The nanobody covered a largely helical surface of a bacterial nuclear transport factor 2 family protein. One helix presented an arginine and a methionine, another near the C-terminus offered alanines flanked by aromatic and polar side chains, and neighbouring loops and strands added mostly nonpolar residues.

The target sequence was: MNTNENNNALVIAKAYFEAMANKDIEKLMTLVSDKVTTTSPLGNLEGRESFQNFAEGFARMINKLTLITAFGDNKEAVIVYHSNTIPVPDATVAEYIVVEDNKISSVQVIYDGTPFAAYAATQSKH

The starting nanobody, numbered sequentially along its chain rather than by an antibody scheme, was: QVQLVETGGGLVQPGGSLKLSCAASGSISRIDMAGWYRQAPGKQRELVATMFFGGLTHSEDSVKGRFTISRDNAKNTVYLQMNSLKPEDTAVYYCNAIIYPPGTLTYWGQGTQVTVSS

The two are predicted to dock like this:
């Protein structure tokens, strides 16, 4: 058993999920590289500052995140979780995470964005 | 207290461009979600574009590729860049801003007229 496995992407991805679910942005930012890239159905982000702005905004909207499963090796991982947020109470999200030098270097967020657009559309009735 | 003010509307020829601005007139510390909506004569107000948490954006199919929502974080100002304008884009354009917990607050502007005509 390798007890000193610092490049274990699965371990880092689980820590990432826990930090986000607990709205611990300070901890979350210790896990990402300066050059982190993020892709999602609603757009892409480049760099640490953009990622932090995203994470802070998302944290304000979270009611609860519940981990469904996680898989990974030393270099990459996938987390799958249920997301309850104010605009969309019921979403299943997957995130594909790549780790380089013990930091997350890329995140691909995968979910159905249609309910977010629908939520925004309902605001027109007010 | 807080009011949103839209500016940048006007008369423009088909194929032209306009950039709308939406600025808060009072003290507002953040905007968690913002949107642009439009209402043409005799029609219901409809969504045009949305800015979601963290600056992620979406434009509706009818304007995708032509209209882009953006934000100036330093000024708490939201923009709508409107390109390749068509007569069917003629409407009053409204912005809104939403601030989440502890209680969700929604603010609307008074609107700015955009007229696309030869």
């Amino acid at each position: 058993m390798n007890t000193n496995e610092n490049n274990n992407a699965l371990v880092i991805a689980k820590a990432y999920f826990e930090a986000m679910a607990n709205k611990d942005i300070e901890k979350l930012m210790t896990l990402v590289s300066d050059k982190v890239t993020t892709t999602s159905p609603l757009g892409n982000l480049e760099g640490r500052e953009s990622f932090q702005n995203f994470a802070e905004g998302f944290a304000r909207m979270i009611n609860k995140l519940t981990l469904i499963t996680a898989f990974g090796d030393n270099k990459e991982a996938v987390i799958v979780y249920h997301s309850n947020t104010i605009p969309v109470p019921d979403a299943t999200v997957a995130e594909y995470i790549v780790v380089e030098d013990n930091k997350i270097s890329s995140v691909q967020v995968i979910y159905d964005g249609t309910p977010f657009a629908a939520y925004a559309a309902t605001q027109s009735k007010h | 207290q807080v009011q949103l003010v839209e500016t940048g509307g006007g008369l423009v020829q088909p194929g032209g461009s306009l950039k709308l601005s939406c600025a808060a007139s009072g003290s507002i510390s953040r905007i968690d979600m913002a949107g642009w909506y439009r209402q043409a004569p005799g029609k219901q107000r409809e969504l045009v574009a949305t800015m979601f948490f963290g600056g992620l954006t979406h434009s509706e199919d009818s304007v995708k590729g032509r209209f882009t929502i953006s934000r100036d974080n330093a000024k708490n100002t939201v923009y709508l860049q409107m390109n390749s304008l068509k007569p069917e884009d003629t409407a009053v354009y409204y912005c809104n801003a939403i601030i989440y917990p502890p209680g969700t607050l929604t603010y609307w502007g008074q609107g700015t007229q955009v007229t696309v005509s030869s």

Every structure and binding outcome here was computed, and none was measured. At the start, the binder's CDR1 met target R60, CDR2 lay around target L42, CDR3 reached target I86, and framework residues covered the target helix from A120 to S124.

In round one, F52→Y/L56→F/I98→R made the predicted interaction far weaker than that of the starting design. Binder F52 and L56 had both rested against target L42, and binder I98 against target Q123. The variant could not be placed reliably, so there were no new contacts to read, and no single substitution could be blamed.

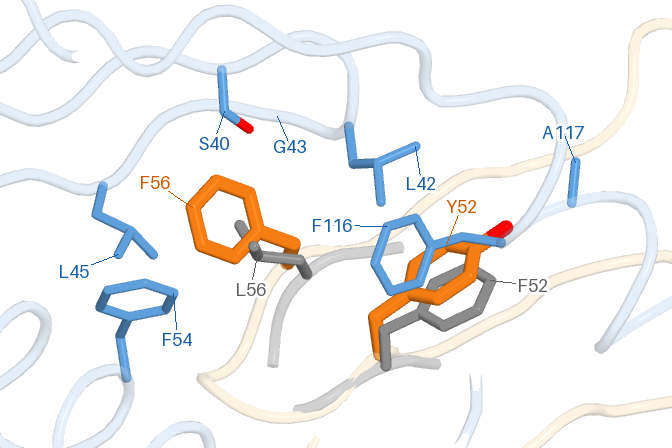
F52→Y and L56→F are shown with old side chains in gray, new ones in orange, and target residues, including L42, F54 and F116, in blue. Throughout, dashed lines are the polar contacts of just the one model drawn; the discussion ignores those that don't recur across predictions.

When P101→Q was applied, predicted binding went up. This CDR3 position left target I86 for target R60, while binder H58 gained contact with target A117. Replacing proline with a flexible polar residue may have let the loop settle differently. This variant became the working design.

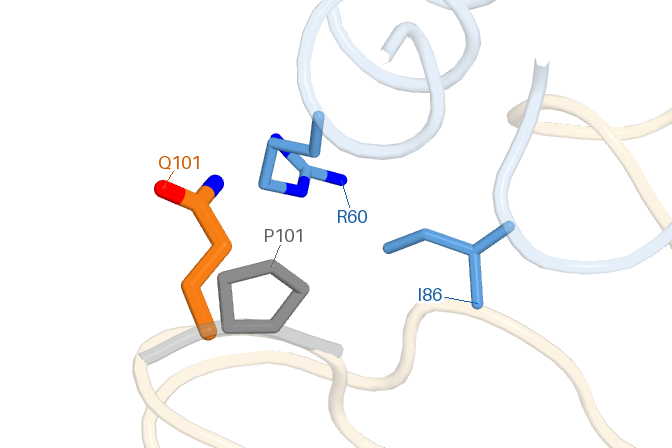
P101→Q is shown with target R60 and I86.

The computed effect of T50→Q/T57→L/N96→E was strongly unfavorable. Binder T50 had sat against target A120, binder T57 had shared a backbone hydrogen bond with target L42, and binder N96 had grazed target Q123. Larger side chains might have crowded the interface, but without a dependable model of the complex that remained a guess.

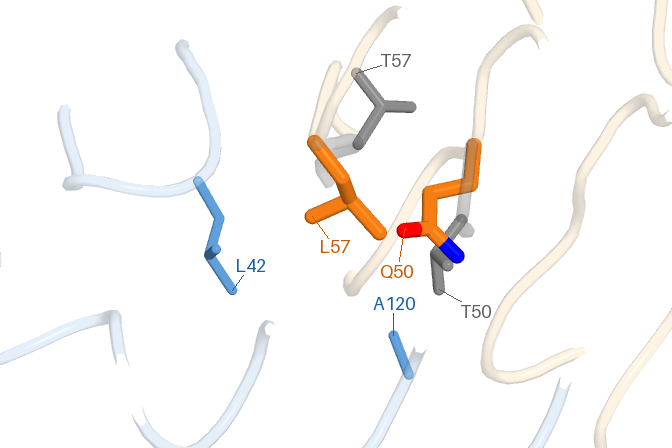
T50→Q and T57→L are shown with target L42 and A120.

For this binder, H58→L helped predicted binding and was carried forward. The CDR2 histidine had touched target A117, whereas leucine reached both A117 and L42. An aliphatic side chain probably suited the gap between these nonpolar residues better than a polar ring did.

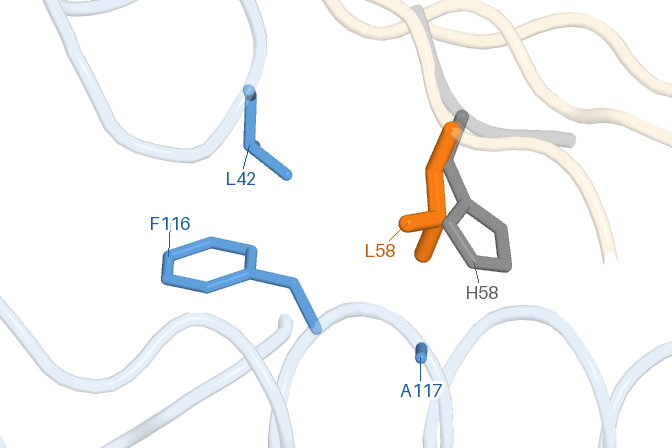
H58→L is shown with target L42, F116 and A117.

Q101→L was a predicted setback, so glutamine stayed. In the working design the glutamine now only brushed target R60, and leucine did the same. The contacts did not explain the loss, although a polar residue may be more comfortable beside an arginine.

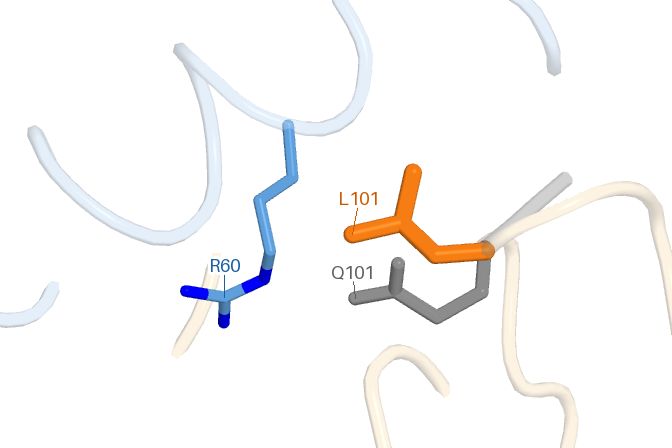
Q101→L is shown beside target R60.

Relative to the working design, T57→D weakened the modelled interaction. The backbone hydrogen bond to target L42 survived, leaving no obvious cause. One possibility was the cost of bringing a carboxylate close to a nonpolar patch.

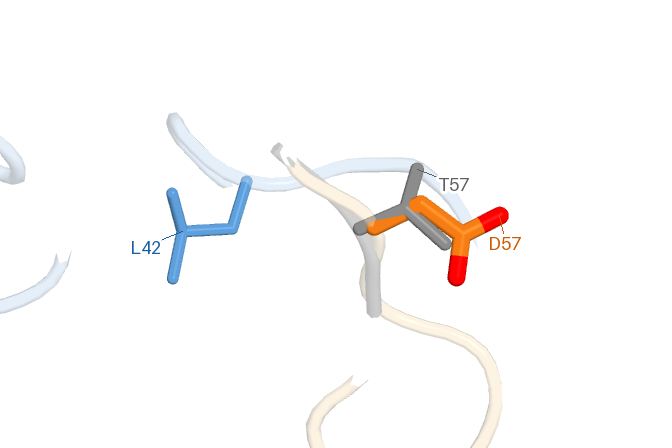
T57→D is shown beside target L42.

With F52→Y applied alone, predicted binding fell sharply. The ring still lay against target L42 and F116, and tyrosine added hydrogen bonds to the backbone of target F116 and A117. However, binder L58 lost target A117, and binder W108 lost its hydrogen bond to the backbone of target H126. Accommodating the hydroxyl seemed to cost more than its bonds repaid, which may also have mattered in round one.

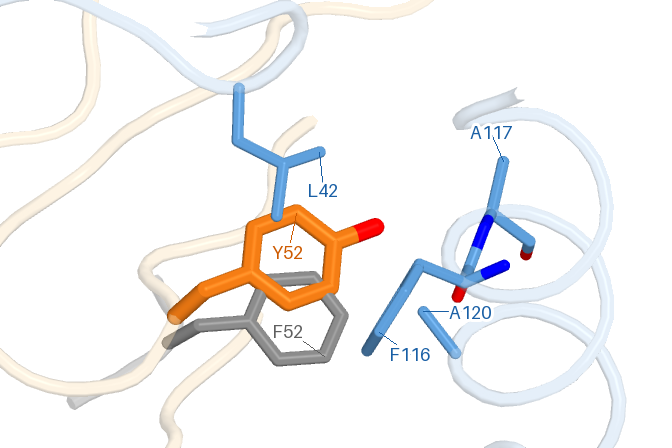
F52→Y is shown with target L42, F116, A117 and A120.

The computed effect of R30→K/T57→Y/Y100→F was favorable, and all three entered the working design. Binder R30 had formed a salt bridge with target E56 but also pressed against the like-charged target R60, which lysine only skimmed. Binder Y57 kept the backbone bond to target L42. In CDR3, F100 gave up a hydrogen bond to target Y119 and nestled against target P87 and Y119 as well as M61 and I86.

Elsewhere, binder Q101 gained a hydrogen bond to the backbone of target R60, while binder F53 lost target F54 and binder W108 lost its bond to target H126. Reduced repulsion and better nonpolar packing were both plausible reasons, but the round could not separate them.

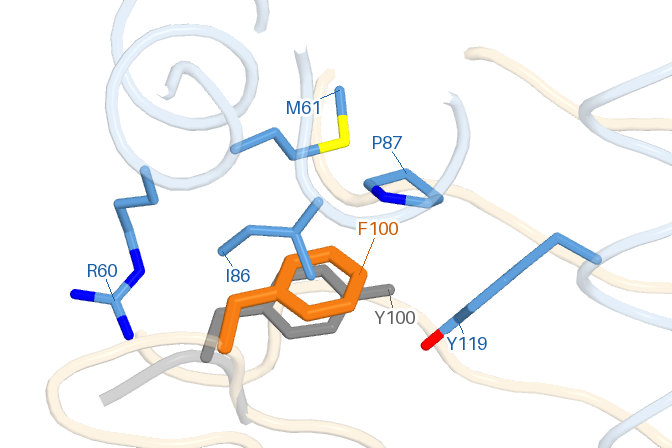
Y100→F is shown with target R60, M61, I86, P87 and Y119.

G54→M hindered binding in the prediction. The binder's glycine had lain lightly against target L45, S50, N53 and F54. Methionine made firmer contact with target F54, but the backbone bond between binder Y57 and target L42 disappeared, suggesting that the added bulk displaced CDR2.

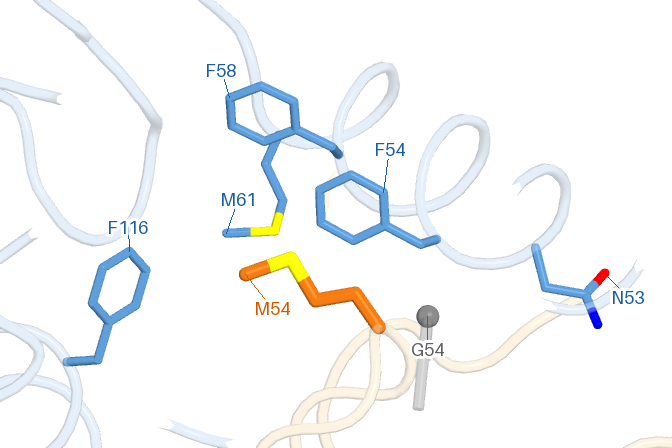
G54→M is shown with target N53, F54, F58, M61 and F116.

L56→I was a likely step backward for predicted binding. Leucine had spanned target L42, G43, L45 and F54, of which isoleucine kept only L42 and F54. Binder F52 also lost target L42. Since the two side chains are isomers, shape was the probable cause, with branching next to the backbone fitting less well.

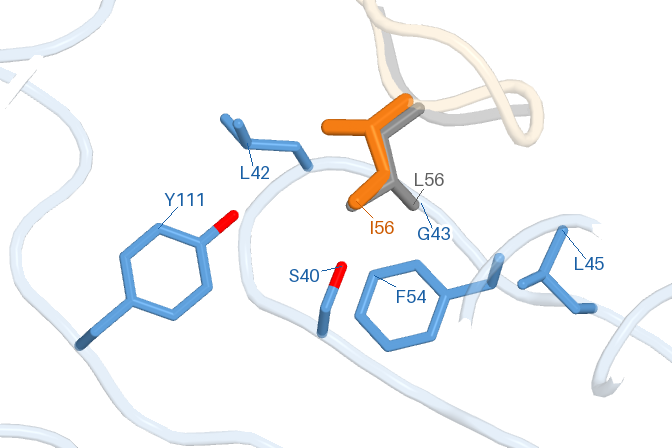
L56→I is shown with target residues including L42, G43, L45 and F54.

F53→P/I98→V/T104→V left the predicted interaction neither stronger nor weaker, and the working design was retained. Proline sat against target G57 and M61, where phenylalanine had only grazed G57. Binder V98 loosened the contact with target Q123, binder position 104 stayed marginal, and binder W108 regained its bond to target H126. Small gains and losses may have cancelled.

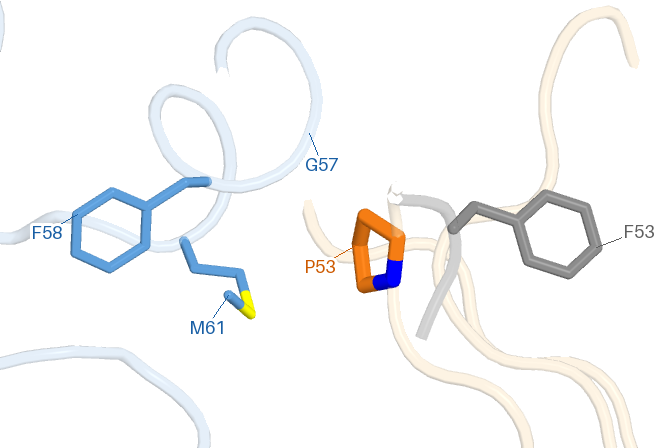
F53→P is shown with target G57, F58 and M61.

When L58→V was applied, computed binding stayed about flat, and leucine was kept. Valine held target L42 and A117 and added F116. Binder Q101 and W108 picked up contacts with target I86 and H126, while binder D32 and T50 lost their packing against target R60 and A120. Either aliphatic residue appeared to serve.

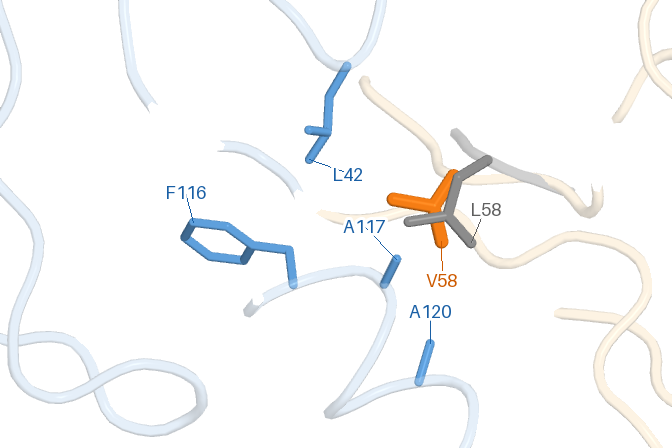
L58→V is shown with target L42, F116, A117 and A120.

The predicted effect of G55→D/Y57→N/I98→H was unfavorable. Binder G55 had scarcely met target L45, and aspartate formed a hydrogen bond to target N53. Asparagine preserved the backbone bond to target L42, histidine stayed against target Q123, and binder F53 gained target L42, F54 and F116. These contacts did not account for the decline, though stripping water from the new polar groups could have been costly.

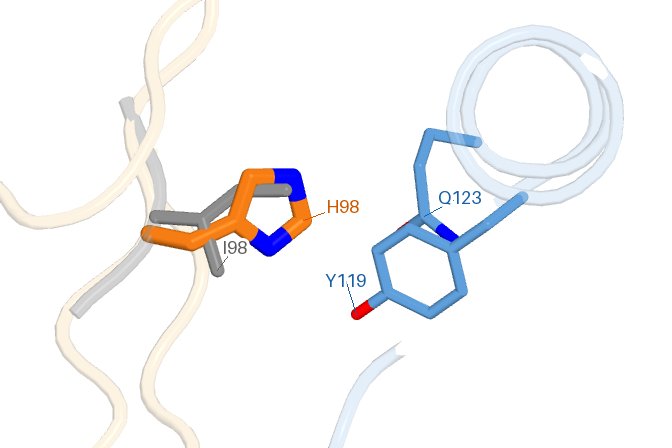
I98→H is shown with target Y119 and Q123.

For this nanobody, D32→S hindered modelled binding. The CDR1 aspartate had formed a salt bridge with target R60, whereas serine touched target M61 instead. Binder S29 and K30 made new contacts with target R60, and binder F52 with target A120, but these apparently could not replace the charge pair.

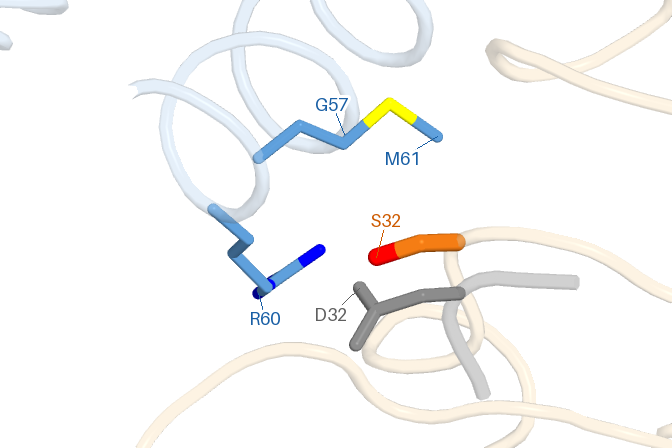
D32→S is shown with target G57, R60 and M61.

I98→W was computed to be a setback. Isoleucine had leaned on target Q123, and tryptophan extended this to target A120 and Y119, with a hydrogen bond to the latter. Binder F53 also regained target F54. Meanwhile, a backbone hydrogen bond to target S124 moved from binder R45 to L47, hinting that the large ring shifted the framework on the helix.

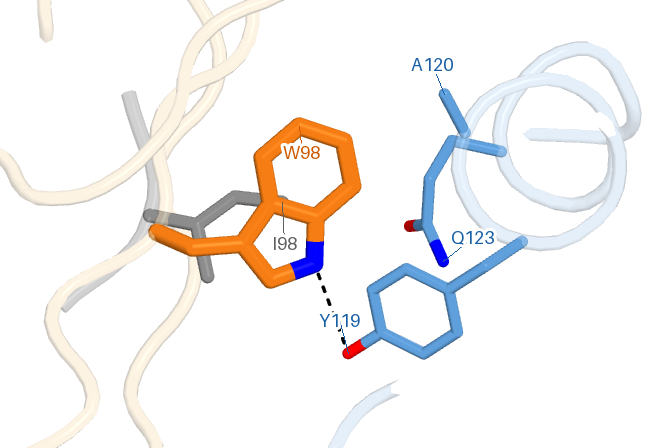
I98→W is shown with target Y119, A120 and Q123.

Relative to the working design, F53→Y strengthened the predicted interaction and was kept. Phenylalanine had just reached target G57, and tyrosine also brushed target N53 and E56. Binder K30 closed on target R60, while binder M33 and T50 lost target A120 and binder L47 lost target A121. The hydroxyl may have suited this polar rim, but such light contacts did not clearly explain the gain.

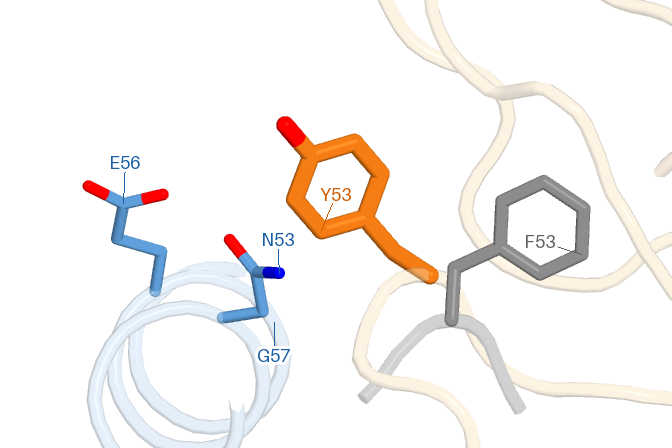
F53→Y is shown with target N53, E56 and G57.

The best design overall carried R30→K/F53→Y/T57→Y/H58→L/Y100→F/P101→Q. It had a confidently modelled interface and was predicted to bind far better than the start.

Its sequence was: QVQLVETGGGLVQPGGSLKLSCAASGSISKIDMAGWYRQAPGKQRELVATMFYGGLYLSEDSVKGRFTISRDNAKNTVYLQMNSLKPEDTAVYYCNAIIFQPGTLTYWGQGTQVTVSS

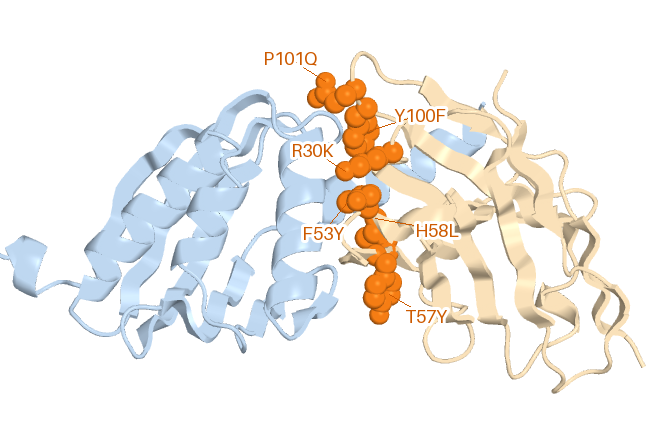
The final complex is shown with the target in pale blue, the binder in pale orange, and side chains that differ from the start as orange spheres.

Taken together, the predictions favored closely fitted nonpolar side chains around target L42: phenylalanine at binder position 52, leucine at 56, and leucine or valine at 58, with a backbone hydrogen bond from 57. Near target R60 they favored aspartate at binder position 32 and glutamine at 101, with tyrosine at 53 on the polar rim. Binder F100 occupied the patch formed by target M61, I86, P87 and Y119, although it was only tested together with binder K30 and Y57. Binder Y37, R45, L47, I98 and W108 held the target's C-terminal helix.

The predictions disfavored a hydroxyl at binder position 52 most clearly, and also methionine at 54, isoleucine at 56, aspartate at 57, tryptophan at 98 and loss of the acid at 32. Extra contacts often came with poorer predicted binding, so a new one was worth judging by what it displaced.